The target was a molybdopterin dinucleotide-binding domain-containing protein from Candidatus Thorarchaeota, or possibly one domain of it: MALGDFLFPHVELKLVIAHSFEADVESARNILSNEFLTSAARVRLNKVDLQRLGLKDGGHASIKSKAGHIVLAAYSDEKVTEGLAVIPYGPWALALVSIPVDDSPPQFHGVSLTVTRTEDEVTPLESLLESS

The starting binder was an antibody Fv: VH: QVQLVQSGAEVKKPGSSVKVSCKASGGSSTSSNYAISWVRQAPGQGLEWMGGINPRLGITNYAQKFQGRVTITADESTSTAYMELSSLRSEDTAVYYCARQEDLFSPYVWGQGTTVTVSS VL: DIQMTQSPSSVSTSVGDRVTITCRASQDVLFYLAWYQQKPGKAPKLLIYDADKLESGVPSRFSGSGSGTDFTLTISTLQPEDFATYYCQQYKGTPYTFGGGTKVDIK

A model of the two together, with the target as the first chain:
């Protein structure tokens, strides 16, 4: 990434919403549990994209789509293709998806994301429930 | 909310330089990154981006038209950004605005503008 | 550089009319597009950001639409105070660039 080409270093990624085994198990038990919140409030990135952000595993990424803006803990995952951002199905992922005004189904795939590093805290679940 | 206050109007001769300041005040949140851009507007003309700076990352970026004549700097200790334009010509007569983005996702917050008149 | 082509360059119209201003980018800017209103002697005022989001305090008669390369600002019911020049601006990449402006005159 050429830092001099942008005032704000960032990567442009496409959203993929996936079921996390850990988040799925905790959803069946209790969606307010700390285990659910920890596992669902994550984004998995290719290591190249994480390095372009200057982040290590557990570092915070600020993620914006047309529909919303959240902060998640970011982790490298060798199974994630460069250019993709994988987020477990849940309140955080849904904050990035718009609901069309013409009653079309919400678009869950291919949502364009702009991602930058941040030191801000992971978006609290409470904030997502109030703003959605 | 951040407010931007720019230095006062200037009258300059061709061939000289001008340095305009832009001081930020107010605002309670300090994101890890922000940028200050400079935009000018000649009389009766549109808006033209000149360049910008992200002080925390030490990044500057200049529009090619101004490369070599413009220098943009910042002093974080005083929350002040500066734009210096050298080798002034009459065509550089314009209002010079600073504009701040709190992050990549934020629109501009504008300063009040600084009129620079270049005349012999 | 991403060039922004704005049209029309001017329009004269009546209070109560609908005004539509378009902006075309030479490259895909996604949704990173803002609309500004500027009155003589004043700094530009933000109306719309992220293509279609209304800035706080801006009347709802202003709306934005579009994505990618084609964008529209609409004033649904023109008011006398809407006499001004309007600019689009892309902020996807540097240099950030502006449209040439649209001057709206009220008959």
């Amino acid at each position: 990434m050429a830092l001099g080409d942008f005032l704000f270093p960032h990567v442009e990624l496409k959203l993929v919403i996936a079921h996390s085994f850990e988040a799925d198990v905790e959803s069946a038990r209790n969606i307010l549990s700390n285990e659910f919140l920890t596992s669902a409030a994550r984004v998995r990135l290719n290591k190249v994209d994480l390095q372009r952000l200057g982040l290590k595993d557990g570092g915070h990424a600020s993620i914006k789509s047309k529909a919303g803006h959240i902060v998640l803990a970011a982790y490298s995952d060798e199974k994630v293709t460069e250019g993709l951002a994988v987020i477990p199905y849940g309140p955080w992922a849904l904050a990035l998806v718009s609901i069309p005004v013409d009653d079309s189904p919400p678009q869950f795939h291919g949502v364009s994301l702009t991602v930058t590093r941040t030191e801000d805290e992971v978006t609290p679940l409470e904030s997502l429930l109030e703003s959605s | 909310q951040v407010q931007l206050v720019q230095s006062g109007a200037e009258v300059k001769k061709p061939g000289s330089s001008v340095k305009v300041s832009c001081k930020a005040s107010g605002g309670s949140s300090t994101s890890s990154n922000y940028a200050i851009s400079w935009v000018r507007q000649a009389p009766g003309q549109g808006l033209e981006w000149m360049g910008g700076i992200n002080p925390r990352l030490g990044i500057t970026n200049y529009a090619q038209k101004f490369q070599g004549r413009v220098t943009i700097t910042a002093d974080e200790s005083t929350s002040t950004a500066y734009m210096e334009l050298s080798s002034l010509r009459s065509e550089d007569t314009a209002v010079y605005y600073c504009a701040r983005q709190e992050d990549l996702f934020s629109p501009y917050v504008w300063g009040q503008g600084t009129t620079v008149t270049v005349s012999s | 550089d991403i060039q922004m082509t704005q049209s029309p360059s001017s329009v004269s119209t009546s209070v109560g009319d609908r005004v539509t201003i378009t902006c075309r980018a030479s490259q895909d800017v996604l949704f990173y597009l803002a609309w500004y209103q500027q009155k003589p002697g004043k700094a530009p005022k933000l109306l719309i950001y992220d293509a279609d989001k209304l800035e706080s305090g801006v009347p709802s008669r202003f709306s934005g639409s579009g994505s990618g390369t084609d964008f529209t600002l609409t004033i649904s019911t023109l008011q006398p105070e809407d006499f001004a020049t309007y600019y689009c601006q892309q902020y996807k990449g540097t240099p950030y660039t502006f449209g040439g402006g649209t001057k709206v005159d009220i008959k």

The site combined a loop near the target's N-terminus, including Asp5, Phe6, Leu7, Phe8, Pro9 and His10, with a neighboring surface of strands bearing Ser62, Lys64, His69, Thr114 and Thr116. Binder residues carry H: for the heavy chain or L: for the light, and target residues have no prefix. Numbering is sequential along each chain. All structures here were computer-generated, and the binding effects were predicted from them, not measured.

The first variant combined L:Tyr32Phe and L:Gly93Arg. The tyrosine, in CDR-L1, had packed against Thr114 and hydrogen-bonded to it, while the glycine, in CDR-L3, had no steady contact. Applied to the starting design, the pair was predicted to favor binding, and it became the current lead. L:Phe32 kept the packing without the hydrogen bond, L:Arg93 lay against Phe6, and neighboring L:Thr94 drew closer to Asp5. Arginine's long side chain may have covered surface that glycine could not reach, though neither mutation was tested alone.

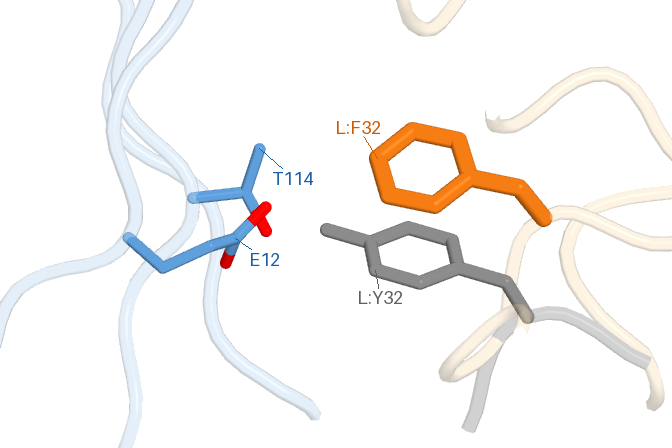
L:Tyr32Phe beside target Glu12 and Thr114, with the old side chain in gray, the new one in orange and target residues in blue. In every panel, a dashed line is a polar contact in that particular model; the text follows the consensus of the predictions, so the two can differ.

Consider next H:Ser31Lys with H:Ala35Phe, both in CDR-H1. The serine had no steady contact, and the alanine sat against Leu7 and Phe8. This pair tended to worsen predicted binding. The lysine only grazed Asp120. The phenylalanine met the same residues as the alanine, but CDR-H2 lost its packing on Pro9 and the hydrogen bond from H:Asn54 to the Leu7 backbone. The ring probably crowded a space suited to a methyl group.

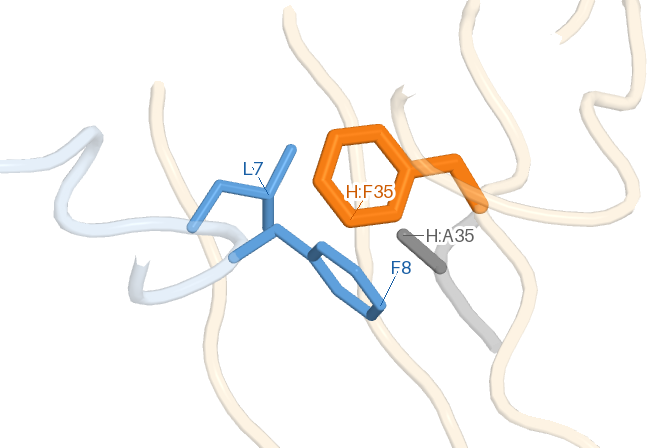
H:Ala35Phe with target Leu7 and Phe8.

Another variant paired H:Ser31Gln, at the same free position, with H:Gly52Asn, where the CDR-H2 glycine had just brushed Leu7. The thing to know about these mutations is that they greatly weakened the computed interaction. H:Gln31 made little contact, H:Asn52 pressed on Leu7, and the binder shifted. CDR-H1 found new hydrogen bonds around Arg117 to Asp120, but packing on Leu7, Phe8 and Pro9 was lost elsewhere. There may have been no room for a side chain at H:52.

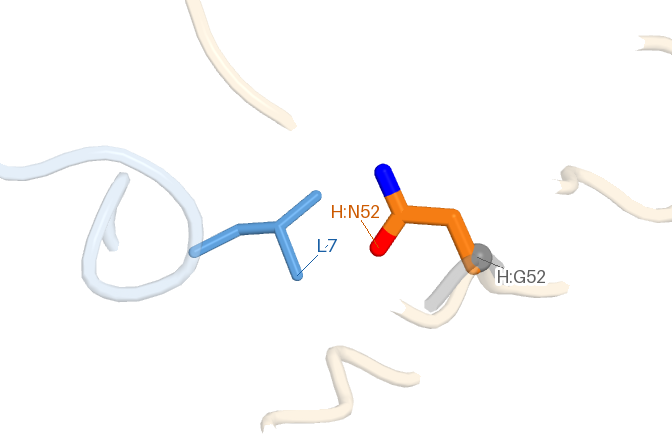
H:Gly52Asn near target Leu7, with the old binder laid onto the new pose.

H:Arg56Asn and H:Phe105Glu replaced an arginine that skimmed Glu119 and a CDR-H3 ring that lay across Ser62, Lys64, His69, Thr114 and Thr116. The model said they weakened the interface. The asparagine had no steady contact, and the glutamate hardly reached Lys64 and His69, forming no salt bridge. A nearby positive charge apparently could not compensate for losing a broad, flat packing surface.

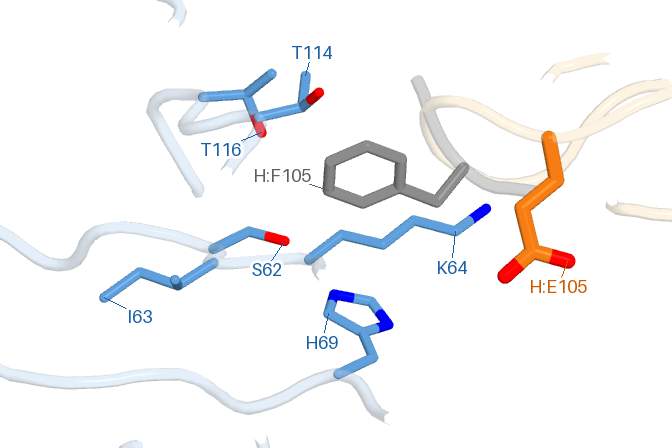
H:Phe105Glu with target Ser62, Ile63, Lys64, His69, Thr114 and Thr116.

Then came H:Ser37Tyr and H:Asn54Arg. The serine had sat at the edge of contact with Leu7, and the asparagine had hydrogen-bonded to that residue's backbone. Applied to the current lead, they were predicted to disfavor binding strongly. Both new side chains packed on Leu7, and the arginine kept the hydrogen bond and reached Phe8. However, H:Ala35 lost Leu7, and H:Leu57 and H:Ile59 lost Pro9. The added bulk seemed to displace packing that already fitted.

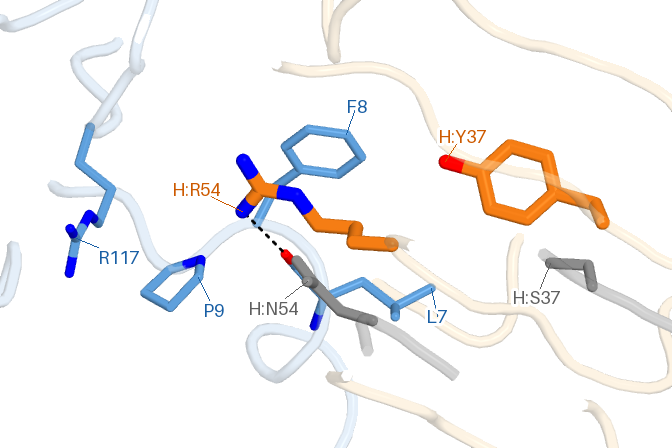
H:Asn54Arg and H:Ser37Tyr with target Leu7, Phe8, Pro9 and Arg117.

Take H:Phe105Trp with L:Arg93Ile, which changed the ring lying across the strands and the arginine resting on Phe6. Together they tended to worsen modelled binding. Tryptophan touched the same residues as phenylalanine, and isoleucine still packed on Phe6, so the direct contacts explained little. H:Leu104 did lose Thr116, perhaps nudged by its larger neighbor.

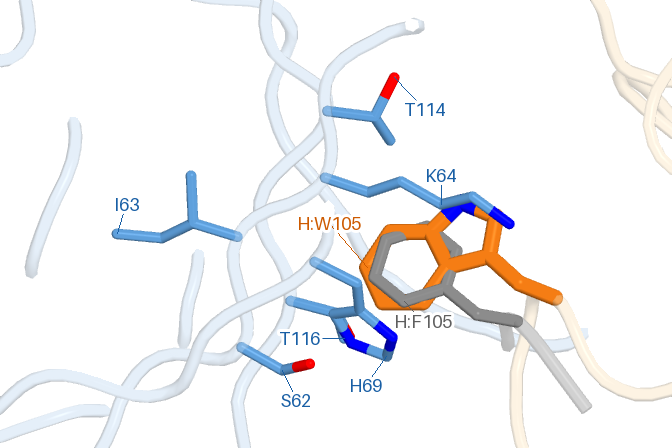
H:Phe105Trp with target Ser62, Ile63, Lys64, His69, Thr114 and Thr116.

H:Leu104Phe was tried with L:Arg93Ser. The CDR-H3 leucine had packed on Phe8, His10 and Thr116, and the arginine on Phe6. This combination left the predicted interaction about where it was, and the lead stayed unchanged. H:Phe104 kept the leucine's partners and added Thr114, while L:Ser93 lost Phe6. A gain and a loss may have cancelled, although both mutations could also have mattered little.

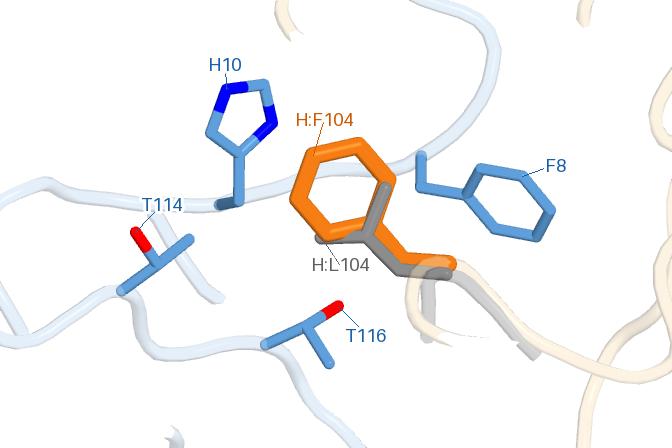
H:Leu104Phe with target Phe8, His10, Thr114 and Thr116.

H:Phe105Tyr and L:Phe32Tyr each added a hydroxyl to a ring touching Thr114, the second restoring the starting residue. According to the model, they weakened the interface. Both tyrosines hydrogen-bonded to Thr114, H:Tyr105 through the target's backbone, but H:104 and H:105 both lost their packing on Thr116. A hydroxyl must shed water to enter an interface, and the new bonds may not have repaid that cost and the lost packing.

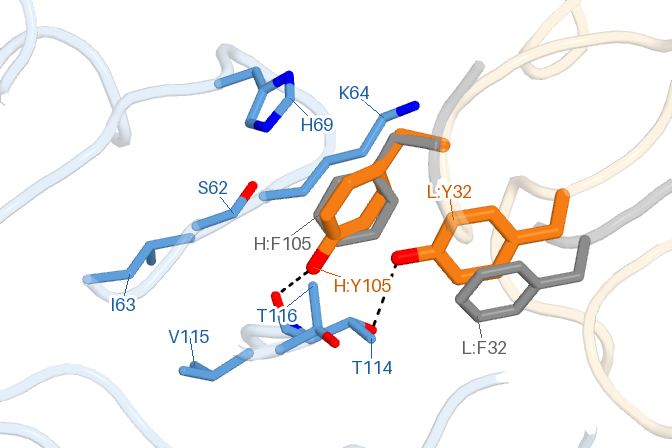
H:Phe105Tyr and L:Phe32Tyr with target Ser62, Ile63, Lys64, His69, Thr114, Val115 and Thr116.

The next variant carried H:Tyr34Glu and L:Tyr96Ala. The heavy-chain tyrosine had only grazed Phe8, whereas the CDR-L3 tyrosine had packed on Leu7 and hydrogen-bonded to its backbone. Applied to the current lead, the pair disfavored binding in the prediction. The glutamate remained marginal, the alanine made no steady contact, and L:Thr94 lost its hydrogen bonds to the Asp5 backbone. Removing the L:96 ring likely loosened CDR-L3's hold on the target loop.

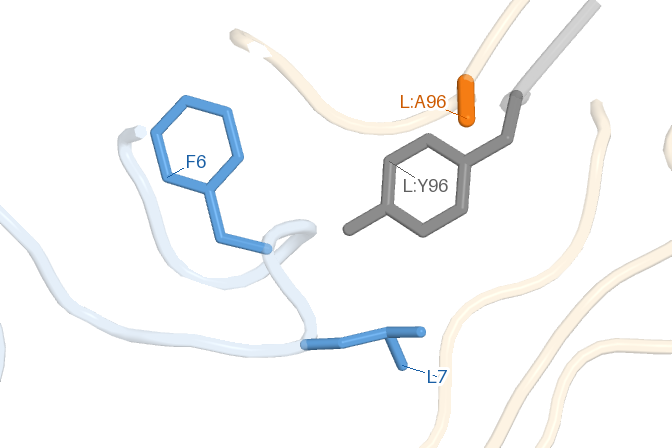
L:Tyr96Ala with target Phe6 and Leu7.

Now consider H:Ser31Ile with L:Lys92Tyr. The serine still had no steady partner, while the lysine had made a hydrogen bond to His10 and a salt bridge to Glu12. These mutations tended to worsen computed binding. The isoleucine found nothing to hold, and the tyrosine packed on His10 without either polar interaction. That corner of the target appeared to prefer a positive charge to a ring.

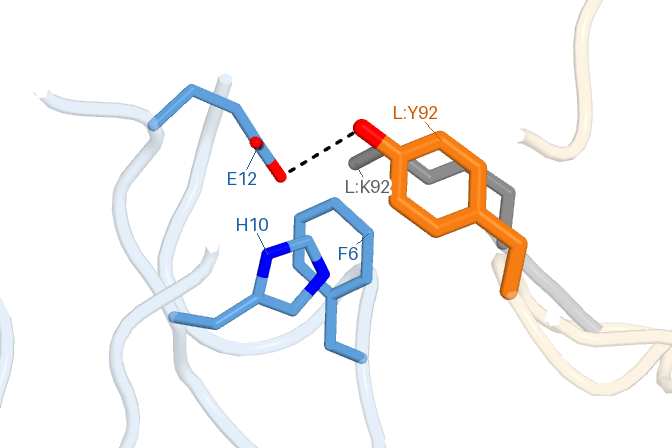
L:Lys92Tyr with target Phe6, His10 and Glu12.

H:Leu104Phe returned, this time with H:Gln101Met. Both old residues had packed on Phe8, with the leucine also touching His10 and Thr116. The thing to know here is that the pair strengthened the predicted interaction, and the variant became the current lead. H:Met101 stayed on Phe8. H:Phe104 stretched from Phe8 across the strands, taking over Ser62, Lys64 and His69 from H:Phe105, and CDR-H1 gained hydrogen bonds to Thr118, Glu119 and Asp120. The ring's wider reach, now with L:Arg93 retained, was a plausible cause, but methionine may have contributed.

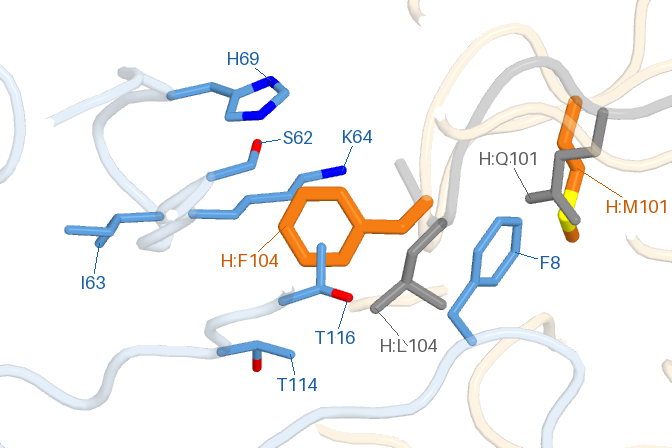
H:Leu104Phe and H:Gln101Met with target Phe8, Ser62, Ile63, Lys64, His69, Thr114 and Thr116.

H:Asn54Asp and L:Arg93Lys were made on that lead. The asparagine had hydrogen-bonded to the Leu7 backbone, and the arginine by now packed on Asp5 and Phe6 and formed a salt bridge with Asp5. The model said the pair weakened the interface. Aspartate lost the hydrogen bond, probably because it lacks asparagine's amide donor. Lysine kept Phe6 but lost Asp5, suggesting that positive charge alone did not reproduce arginine's reach and shape.

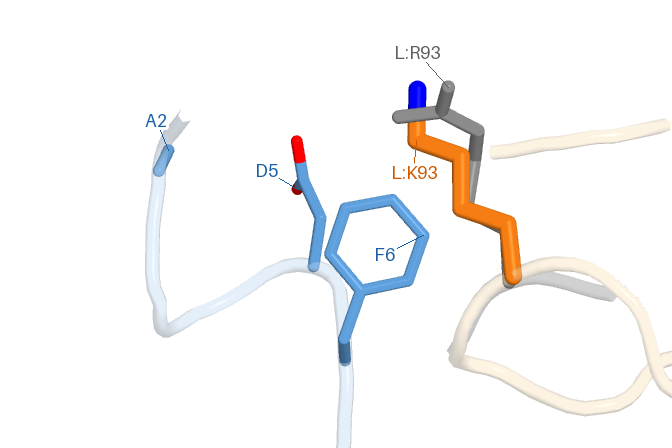
L:Arg93Lys with target Ala2, Asp5 and Phe6.

H:Asn54Asp was also paired with L:Asp50Arg, changing the Leu7 backbone's partner and a CDR-L2 aspartate that formed a salt bridge with Lys64. Applied to the current lead, these were predicted to disfavor binding strongly. The variant could not be placed on the target with confidence, so its contacts were unknown. Arginine facing Lys64 would turn attraction into repulsion, which may explain why this pair fared worse than the previous one.

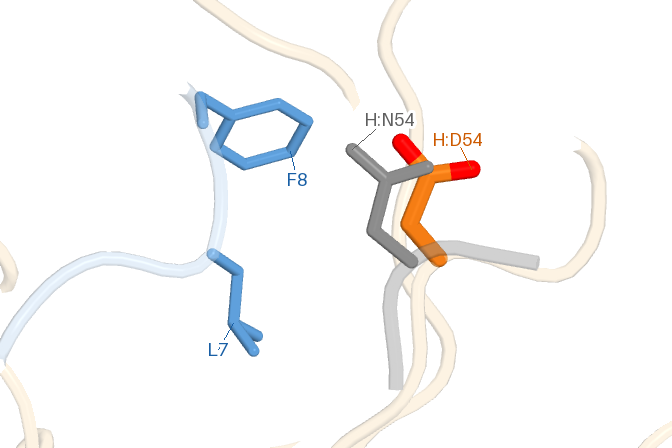
H:Asn54Asp near target Leu7 and Phe8, with the variant laid onto the earlier design's pose.

Take H:Met101Gln with H:Tyr108Phe. The first restored glutamine where methionine had packed on Phe8, and the second changed a CDR-H3 tyrosine with no steady target contact. They tended to improve predicted binding, and this variant became the current lead. Glutamine still packed on Phe8, and H:Phe108 stayed clear of the target. H:Phe104 gained Phe6 and His10, while CDR-H1 gave up its recently gained hydrogen bonds and H:Asn33 formed one to Thr116. CDR-H3 may have settled differently, but the contacts did not show which mutation was responsible.

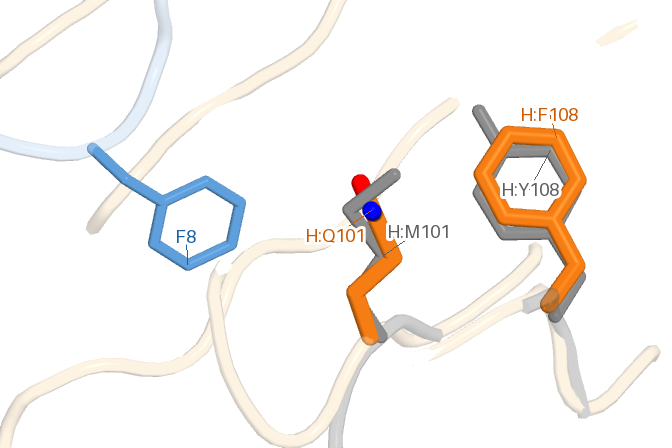
H:Met101Gln and H:Tyr108Phe with target Phe8, with the old binder laid onto the new pose.

H:Phe104Leu and L:Arg93Gly both restored starting residues. The ring had spanned Phe6, Phe8, His10, Thr114 and Thr116, and the arginine had held Asp5 and Phe6. This pair weakened the modelled interaction. Leucine missed Phe6 and Thr114, and glycine lost the salt bridge and scarcely reached Phe6. The result supported keeping the larger residues as a pair, without showing what each contributed.

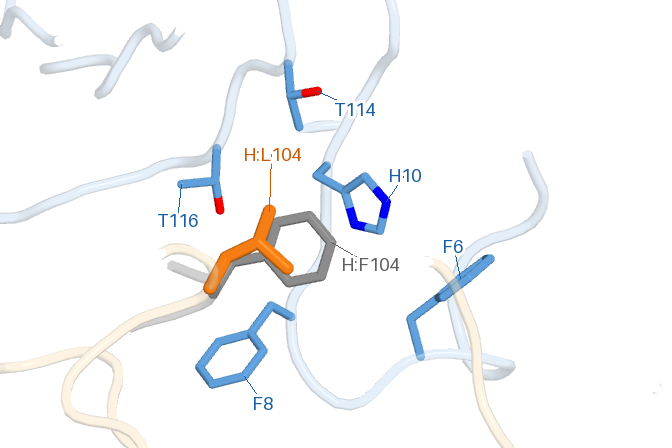
H:Phe104Leu with target Phe6, Phe8, His10, Thr114 and Thr116.

The best design overall carried L:Tyr32Phe, L:Gly93Arg, H:Leu104Phe and H:Tyr108Phe. It had a confidently modelled interface and was predicted to bind far better than the start.

Its sequence was: VH: QVQLVQSGAEVKKPGSSVKVSCKASGGSSTSSNYAISWVRQAPGQGLEWMGGINPRLGITNYAQKFQGRVTITADESTSTAYMELSSLRSEDTAVYYCARQEDFFSPFVWGQGTTVTVSS VL: DIQMTQSPSSVSTSVGDRVTITCRASQDVLFFLAWYQQKPGKAPKLLIYDADKLESGVPSRFSGSGSGTDFTLTISTLQPEDFATYYCQQYKRTPYTFGGGTKVDIK

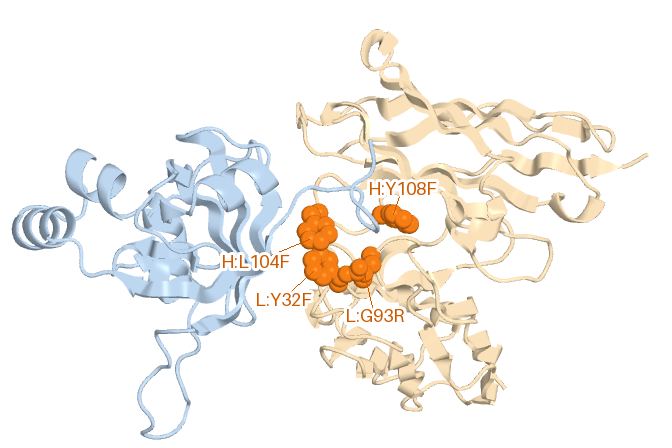
The final complex, with the target in pale blue, the binder in pale orange and side chains that differ from the start as orange spheres.

The predictions favored two plain aromatic rings in CDR-H3: H:Phe104 linking the target loop to Thr114 and Thr116, and H:Phe105 lying across the strands. Variants with glutamate, tryptophan or tyrosine at H:105 all fared worse, though always alongside a second mutation. Charges were favored where they met an opposite partner, with L:Arg93 at Asp5, L:Asp50 at Lys64 and, in an earlier lead, L:Lys92 at Glu12. The phenylalanines at L:32 and H:108 came with predicted gains, but their own roles remained unclear.

Around Leu7 and Phe8, the predictions favored keeping the existing fit: small residues at H:35, H:37 and H:52, an amide at H:54 to bond with the backbone, and the ring of L:Tyr96 for packing. They argued against crowding this loop, removing complementary charges, or trading established packing for extra hydrogen bonds.